# Editing a minibinder against a GNAT family N-acetyltransferase from Micrococcales

Target sequence: MRTLVLPDAIHHSSWLECAAEFDGAHRDGAGGEDWSLADLKDPAAFRAFVAELLAAALPETVQKPGYVPCTYLWITDGQAVVGSLAIRHELNDFLFNEGGHIGYSVRPSARRRGHAARALKEAVPIARALKISPLLLTCDEDNPGSRATIEKNGGVLEDVRNGKRRYWIPTE

Starting binder sequence: MTTQEKLKAAFDLFVSSADNTQELKEATIEKGQDSEKTRQEIDHKFDIAASKYKSDLKQIKKEAAEQ

Here is the predicted structure of the unmutated complex.
């Protein structure tokens, strides 16, 4: 059963529970920085948020300053949303130096169960289809979980910039 | 179909195709049939699916802009 799914309003309640568990901490890969969780309790607002995430992947979509086209995905365990993963289709200066092609996060209660590593494995062929080769991933030097996830998926370290380890994964 | 429904259909078709090529790759390795020729054949199947997916995204954007 696949871990990565497209954003879908059918997951509204589960998504809210996942997002709330972060307790305001950064949810890398989730998108929607301009939406508050309080506003997203409204079903119409949530549908608009989902539509916004889906539209971000379409070619030539107008992006906010500093943003690039992006495929947003949700990490699932059965019917439960446990995290987010985003594939940025191109690298601007910030993404090349610090952010990478992939951002992901897993809710605290679901960490250390292999969800991130399985999600990253599933993301590689999607990135290949988007003509991203090779795939840049980064993690903080003090984040052993993310380091292990990247290395398990074949990441080869290039360097460290601004406290970020920068890895390349071949998509072929 | 709505834009969302079109996107889901395109994505589901692609990931199913990608999974099938990965299973085929693993099976050819297990059977001792991994070769340059079989790798090229499997890569070609993947490339067809990937090209279809990118084409679907372009068509979905075009149709959304026409609404």
């Amino acid at each position: 059963m696949r871990t990565l799914v497209l954003p879908d309003a059918i997951h509204h309640s589960s998504w809210l529970e996942c997002a709330a568990e972060f307790d305001g901490a950064h949810r890398d890969g989730a998108g929607g920085e301009d939406w508050s969780l309080a506003d997203l309790k409204d079903p119409a607002a949530f549908r608009a948020f989902v539509a916004e995430l889906l539209a971000a992947a379409l070619p030539e979509t107008v992006q906010k300053p500093g943003y690039v086209p992006c495929t947003y995905l949700w990490i699932t365990d059965g019917q439960a949303v446990v995290g987010s993963l985003a594939i940025r289709h191109e690298l601007n200066d910030f993404l090349f130096n610090e952010g990478g092609h992939i951002g992901y996060s897993v809710r605290p209660s679901a960490r250390r169960r292999g969800h991130a590593a399985r999600a990253l494995k599933e993301a590689v062929p999607i990135a290949r289809a988007l003509k991203i080769s090779p795939l840049l991933l980064t993690c903080d030097e003090d984040n052993p979980g993310s380091r292990a996830t990247i290395e398990k998926n074949g990441g080869v370290l290039e360097d460290v910039r601004n406290g970020k380890r920068r890895y390349w994964i071949p998509t072929e | 179909m709505t834009t969302q429904e079109k996107l889901k259909a395109a994505f589901d078709l692609f990931v199913s195709s990608a999974d099938n090529t990965q299973e085929l790759k693993e099976a050819t390795i297990e059977k001792g049939q991994d070769s340059e020729k079989t790798r090229q054949e499997i890569d070609h199947k993947f490339d067809i699916a990937a090209s279809k997916y990118k084409s679907d995204l372009k068509q979905i954007k075009k149709e959304a802009a026409e609404q």

All structures and binding effects described here are computed, not measured.

## Candidate 1: p.Phe11Trp

Q: What does p.Phe11Trp do in the binder's first helix?

A: It is predicted to destabilize the complex, so the starting design remains the parent sequence. Like phenylalanine, tryptophan rests against target Leu6, Leu73 and Ile126. However, binder Phe14 loses target Pro125, and binder Val15 loses target Ile126. The larger ring may displace its neighbours.

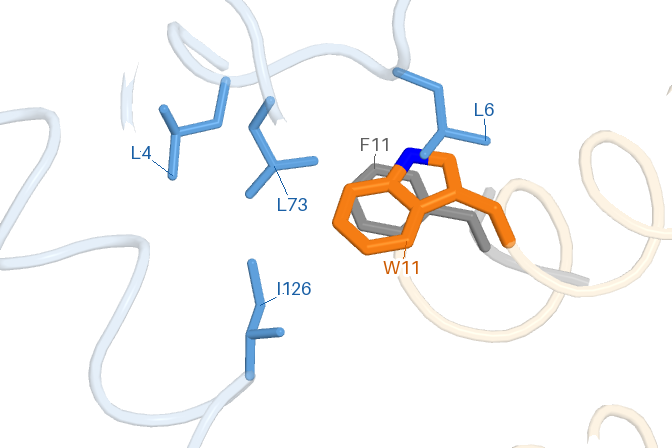
p.Phe11Trp near target Leu4, Leu6, Leu73 and Ile126, with the old side chain gray, the new one orange and target residues blue. Only one of the repeated predictions is pictured each time, with dashes for its possible hydrogen bonds; the description keeps to bonds found in a majority of the models.

## Candidate 2: p.Leu7Pro

Q: How does p.Leu7Pro, a turn earlier, fare?

A: It is predicted to destabilize the complex greatly and is discarded. Binder Leu7 lies against target Leu54, whereas the proline variant cannot be placed reliably. Proline lacks the backbone NH needed for helical hydrogen bonding, so it probably distorts the helix.

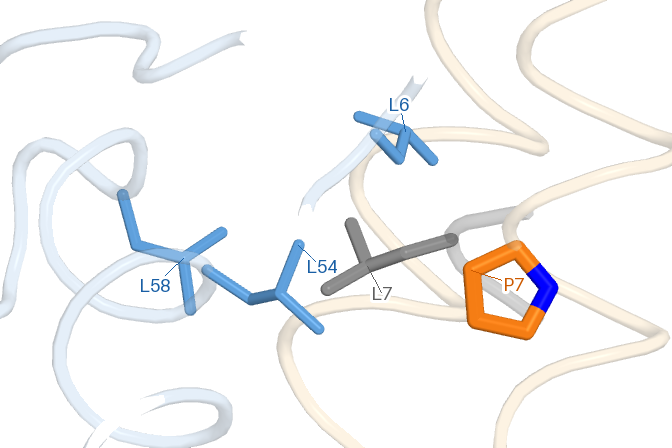
p.Leu7Pro near target Leu6, Leu54 and Leu58.

## Candidate 3: p.Gln4Glu

Q: What follows from p.Gln4Glu near the binder's N-terminus?

A: Predicted stability is essentially unchanged, and the parent sequence stays. Glutamate, similar in shape to glutamine, keeps the contact with target Leu54. Binder Lys54 gains target Leu130, while binder Lys25 approaches the like-charged target Arg128, effects that may offset each other.

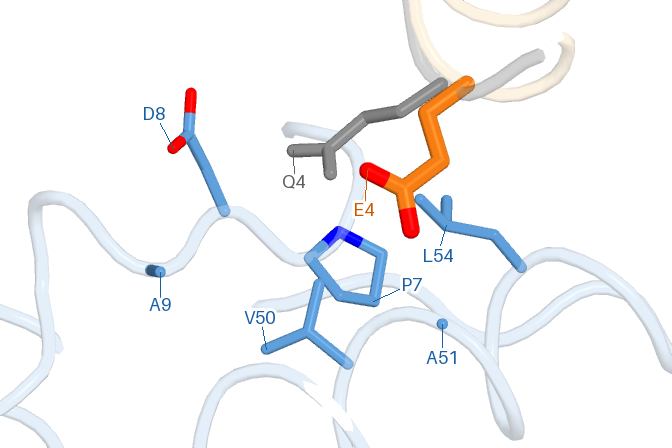
p.Gln4Glu near target Pro7, Asp8, Ala9, Val50, Ala51 and Leu54.

## Candidate 4: p.Phe11Leu

Q: What is the effect of p.Phe11Leu?

A: This edit is predicted to destabilize the complex and is dropped. Leucine retains target Leu6 but misses Leu73 and Ile126, and the binder shifts. Binder Gln4, Leu7 and Lys8 find new contacts, but its Phe14 leaves target Pro125 and Ile126, and its Asp47 loses a salt bridge to target Arg128. Leucine seems too small to span this hydrophobic patch.

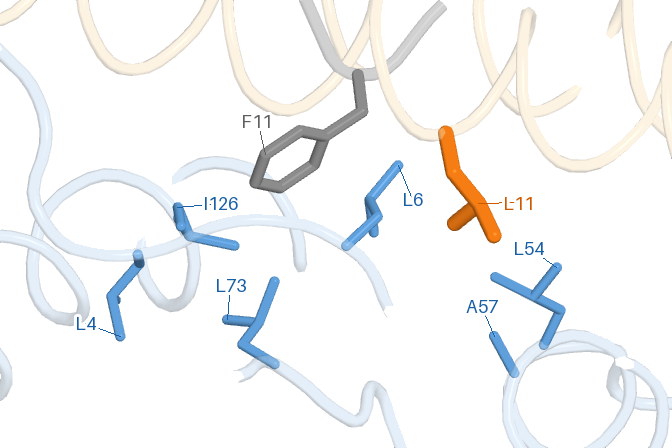
p.Phe11Leu near target Leu4, Leu6, Leu54, Ala57, Leu73 and Ile126.

## Candidate 5: p.Asp19Glu

Q: Does p.Asp19Glu, further along the first helix, matter?

A: The longer acid is predicted to destabilize the complex, so aspartate stays. Both form a salt bridge with target Arg2, and glutamate also lies against that side chain. The contacts do not explain the setback.

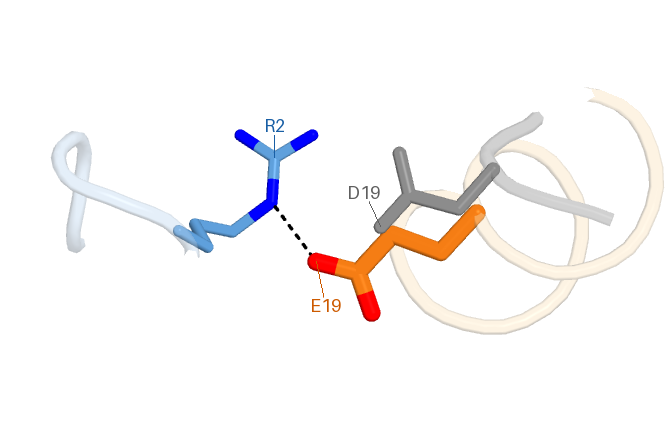
p.Asp19Glu near target Arg2.

## Candidate 6: p.Tyr53Arg

Q: What does p.Tyr53Arg do in the binder's second helix?

A: It is predicted to destabilize the complex severely and is not kept. Tyrosine only grazes target Ala129 and Leu130, yet with arginine no dependable binding arrangement emerges. A positive charge may suit this nonpolar spot poorly, or the ring may support the binder's own fold.

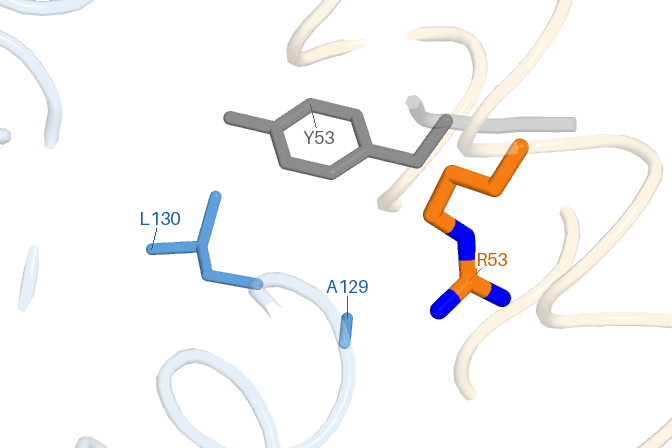
p.Tyr53Arg laid onto the parent sequence's pose, near target Ala129 and Leu130.

## Candidate 7: p.Lys61Tyr

Q: How does p.Lys61Tyr, late in the second helix, compare?

A: The candidate is predicted to destabilize the complex greatly and is set aside. Tyrosine keeps lysine's contact with target Leu58, and binder Phe11 gains target Val5. But binder Leu7 loses target Leu54, binder Lys54 loses target Ala129, and the salt bridge from binder Asp43 to target Arg128 breaks. The rigid ring may disturb how both helices sit.

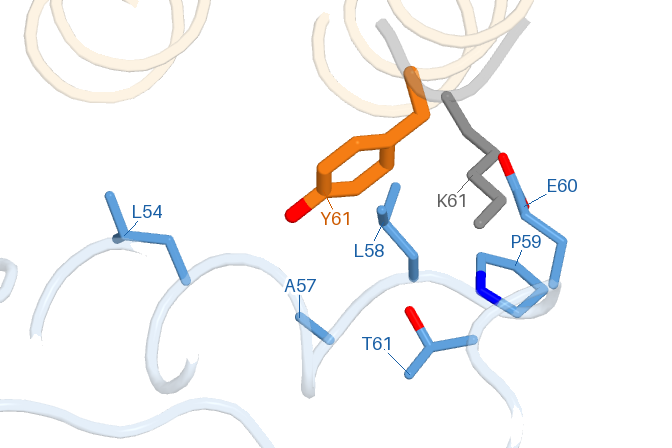
p.Lys61Tyr near target Leu54, Ala57, Leu58, Pro59, Glu60 and Thr61.

## Candidate 8: p.Leu57Ile

Q: What comes of p.Leu57Ile in the same helix?

A: This swap is predicted to destabilize the complex sharply, so leucine remains. Leucine sits against target Pro59, while isoleucine merely brushes target Leu58, and binder Lys54 loses target Ala129. Branching nearer the backbone probably gives isoleucine the wrong shape to reach this loop.

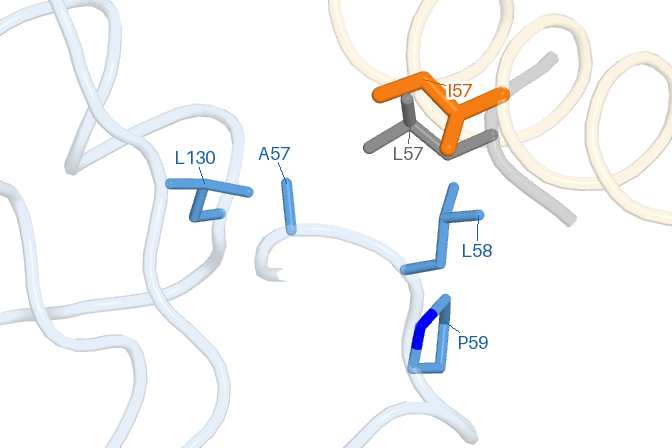
p.Leu57Ile near target Ala57, Leu58, Pro59 and Leu130.

## Candidate 9: p.Ala50Gly

Q: What happens with p.Ala50Gly, midway along the second helix?

A: It is predicted to stabilize the complex and is carried into the parent sequence. Alanine rests on target Ala129, which glycine hardly meets. Binder Phe14 trades target Pro125 for Leu130, and binder Ala18 picks up Pro125. Binder Gln4 exchanges target Leu54 for a hydrogen bond to the Pro7 backbone, while binder Phe11 loses target Ile126. Glycine usually weakens helices, but removing the methyl group may let the binder settle more favorably.

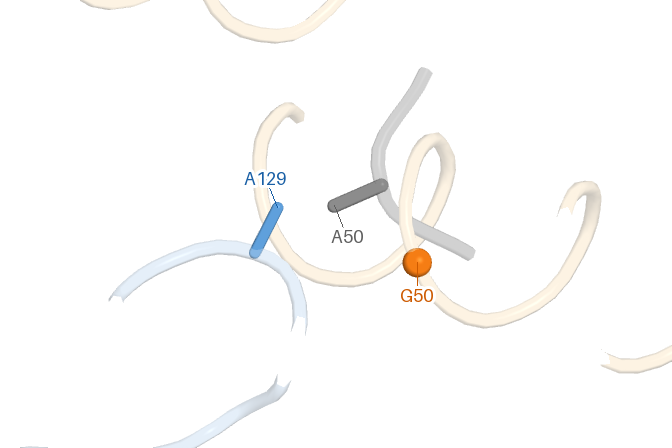
p.Ala50Gly near target Ala129.

## Candidate 10: p.Ala18Val

Q: How does p.Ala18Val in the first helix fare?

A: Valine is predicted to stabilize the complex and joins Gly50 in the parent sequence. Alanine touches target Pro125, and valine extends to Ile126 too, plausibly covering more nonpolar surface. Binder Tyr53 settles against target Leu130, and binder Gln4 returns from target Pro7 to Leu54. Binder Lys61 leaves target Leu58 and hydrogen-bonds to the Pro59 backbone.

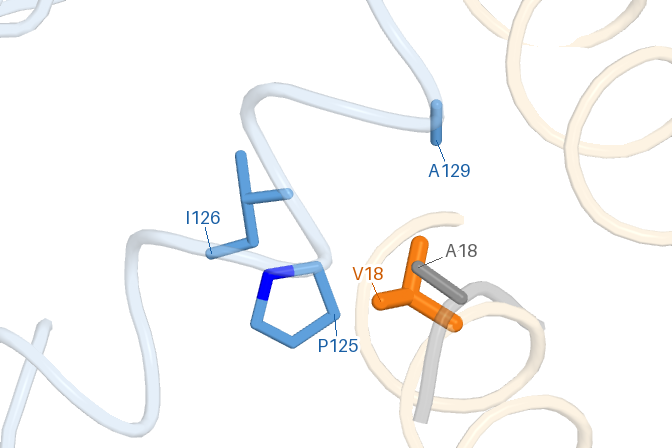
p.Ala18Val near target Pro125, Ile126 and Ala129.

## Candidate 11: p.Asp47Glu

Q: What does p.Asp47Glu do in the second helix?

A: It is predicted to leave stability about the same and is not adopted. Aspartate forms salt bridges with target Arg128 and Lys131, whereas glutamate only skims Lys131. Binder Lys61 swaps its hydrogen bond to the target Glu60 backbone for contact with Leu58. These bridges may contribute little, perhaps because water competes for the charges.

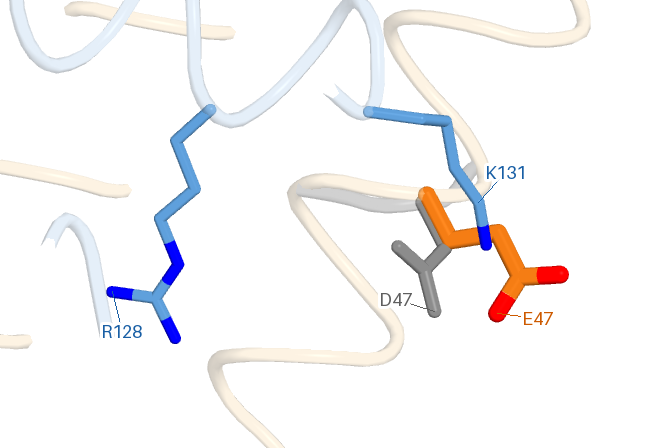
p.Asp47Glu near target Arg128 and Lys131.

## Candidate 12: p.Gln4Asn

Q: What is the effect of p.Gln4Asn?

A: No clear change in stability is predicted, so glutamine stays. In the parent sequence it hydrogen-bonds to target Asp8 and leans on Leu54. The shorter asparagine just grazes target Val50 and Leu54, and binder Lys61 loses its bond to target Glu60. Position 4 appears tolerant.

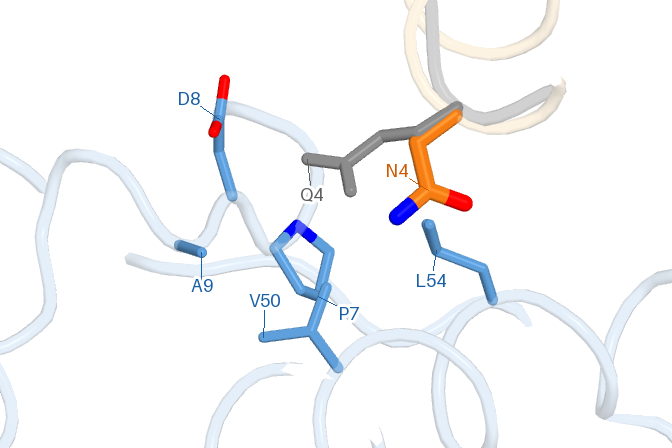
p.Gln4Asn near target Pro7, Asp8, Ala9, Val50 and Leu54.

## Candidate 13: p.Lys58Asn

Q: Does p.Lys58Asn in the second helix make a difference?

A: The edit is predicted to be roughly neutral and is left out. Asparagine sits against target Pro59, which lysine scarcely reaches, but binder Lys61 loses its hydrogen bond to the target Glu60 backbone. Gain and loss may cancel.

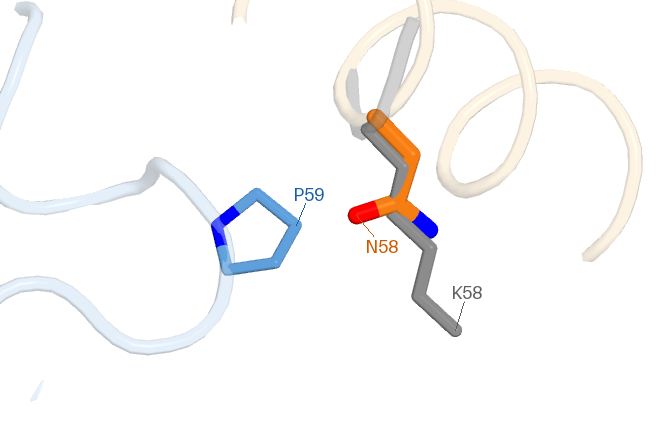
p.Lys58Asn near target Pro59.

## Candidate 14: p.Lys25Gln

Q: What follows from p.Lys25Gln, late in the first helix?

A: Predicted stability hardly moves, and the parent sequence is retained. Lysine has no lasting target contact, while glutamine hydrogen-bonds to target Arg128. A neutral amide suits an arginine neighbour, but a bond at the interface's edge probably adds little.

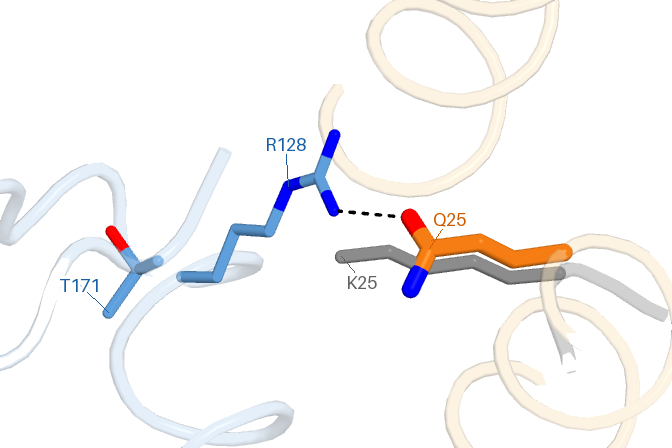
p.Lys25Gln near target Arg128 and Thr171.

## Candidate 15: p.Phe11Trp

Q: How does p.Phe11Trp fare alongside binder Val18 and Gly50?

A: Here it is predicted to leave stability about unchanged, and phenylalanine stays. Tryptophan keeps target Leu6 and Leu73 and adds Thr71 and Ile126. Binder Asp43 gains packing against target Arg128, but binder Val15 again loses target Ile126. The revised interface seems to accommodate the larger ring better than the starting one.

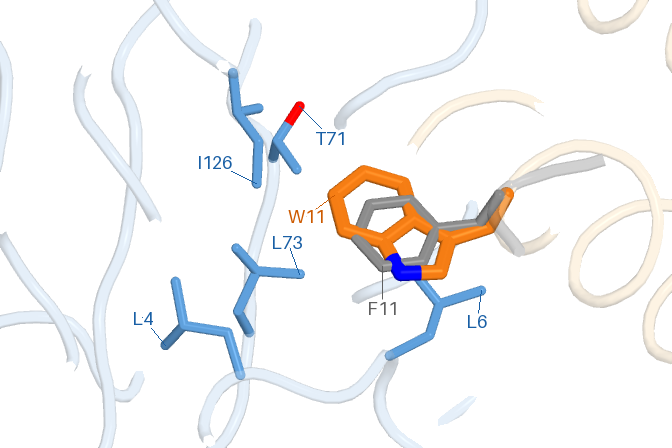
p.Phe11Trp near target Leu4, Leu6, Thr71, Leu73 and Ile126.

## Candidate 16: p.Phe46Tyr

Q: What comes of p.Phe46Tyr in the second helix?

A: The prediction is for similar stability, so the edit is not carried forward. Either ring lies against target Pro125, Arg128 and Ala129, and binder Lys61 regains target Leu58. The added hydroxyl appears to be tolerated without finding a partner.

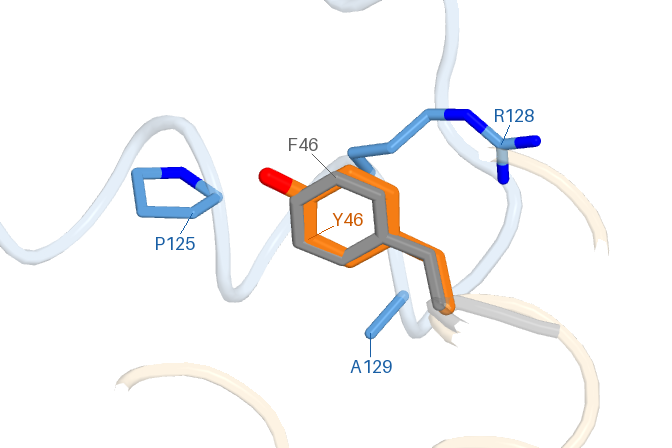
p.Phe46Tyr near target Pro125, Arg128 and Ala129.

## Candidate 17: p.Gly50Ala

Q: What happens when p.Gly50Ala restores the original residue?

A: The reversal is predicted to destabilize the complex, so glycine remains. Both residues make only glancing contact with target Ala129, but with alanine, binder Tyr53 loses target Leu130. This supports the inference that glycine helps by letting other side chains settle.

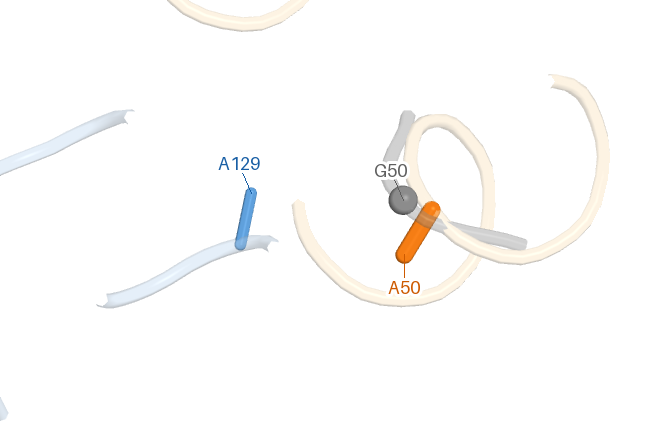
p.Gly50Ala near target Ala129.

## The resulting design

Candidate 10, carrying p.Ala50Gly and p.Ala18Val, is the best overall. Its complex is predicted to be far more stable than the starting one, and its interface is modelled with confidence.

Final binder sequence: MTTQEKLKAAFDLFVSSVDNTQELKEATIEKGQDSEKTRQEIDHKFDIAGSKYKSDLKQIKKEAAEQ

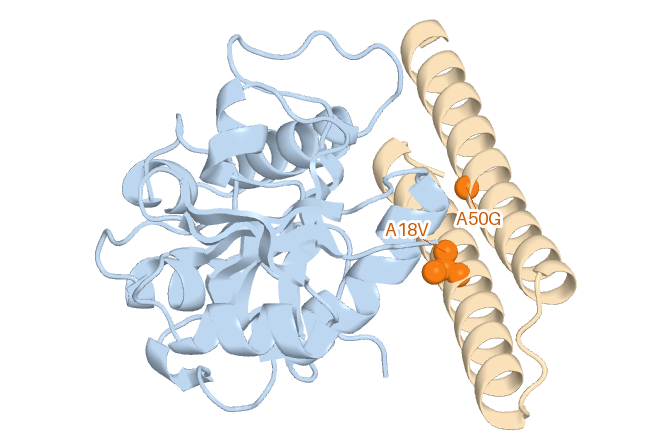
The whole final complex, with the target pale blue, the binder pale orange and side chains that differ from the start as orange spheres.

## What this target wants from a binder

The predictions favor hydrophobic side chains of well-matched size. On the binder's first helix, Leu7 meets target Leu54, and an aromatic ring at position 11 spans target Leu6 and Leu73. Binder Phe14, Val15 and Val18 cover the target surface around Pro125 and Ile126, with valine preferred over alanine at 18.

On the second helix, the predictions favor phenylalanine or tyrosine at 46, glycine at 50 opposite target Ala129, tyrosine at 53 beside target Leu130, and leucine at 57 against target Pro59.

Among polar positions, they favor aspartate at 19 for target Arg2 and lysine at 61 for the backbone of the target's Pro59 loop. Binder Asp43 and Asp47 pair with target Arg128, although 43 is untested and 47 accepts glutamate. Binder positions 4, 25 and 58 tolerate the polar swaps tried, without predicted gain.

The predictions argue most strongly against proline at 7, arginine at 53, isoleucine at 57 and tyrosine at 61, and also against leucine at 11 and glutamate at 19. Tryptophan at 11 is neutral at best.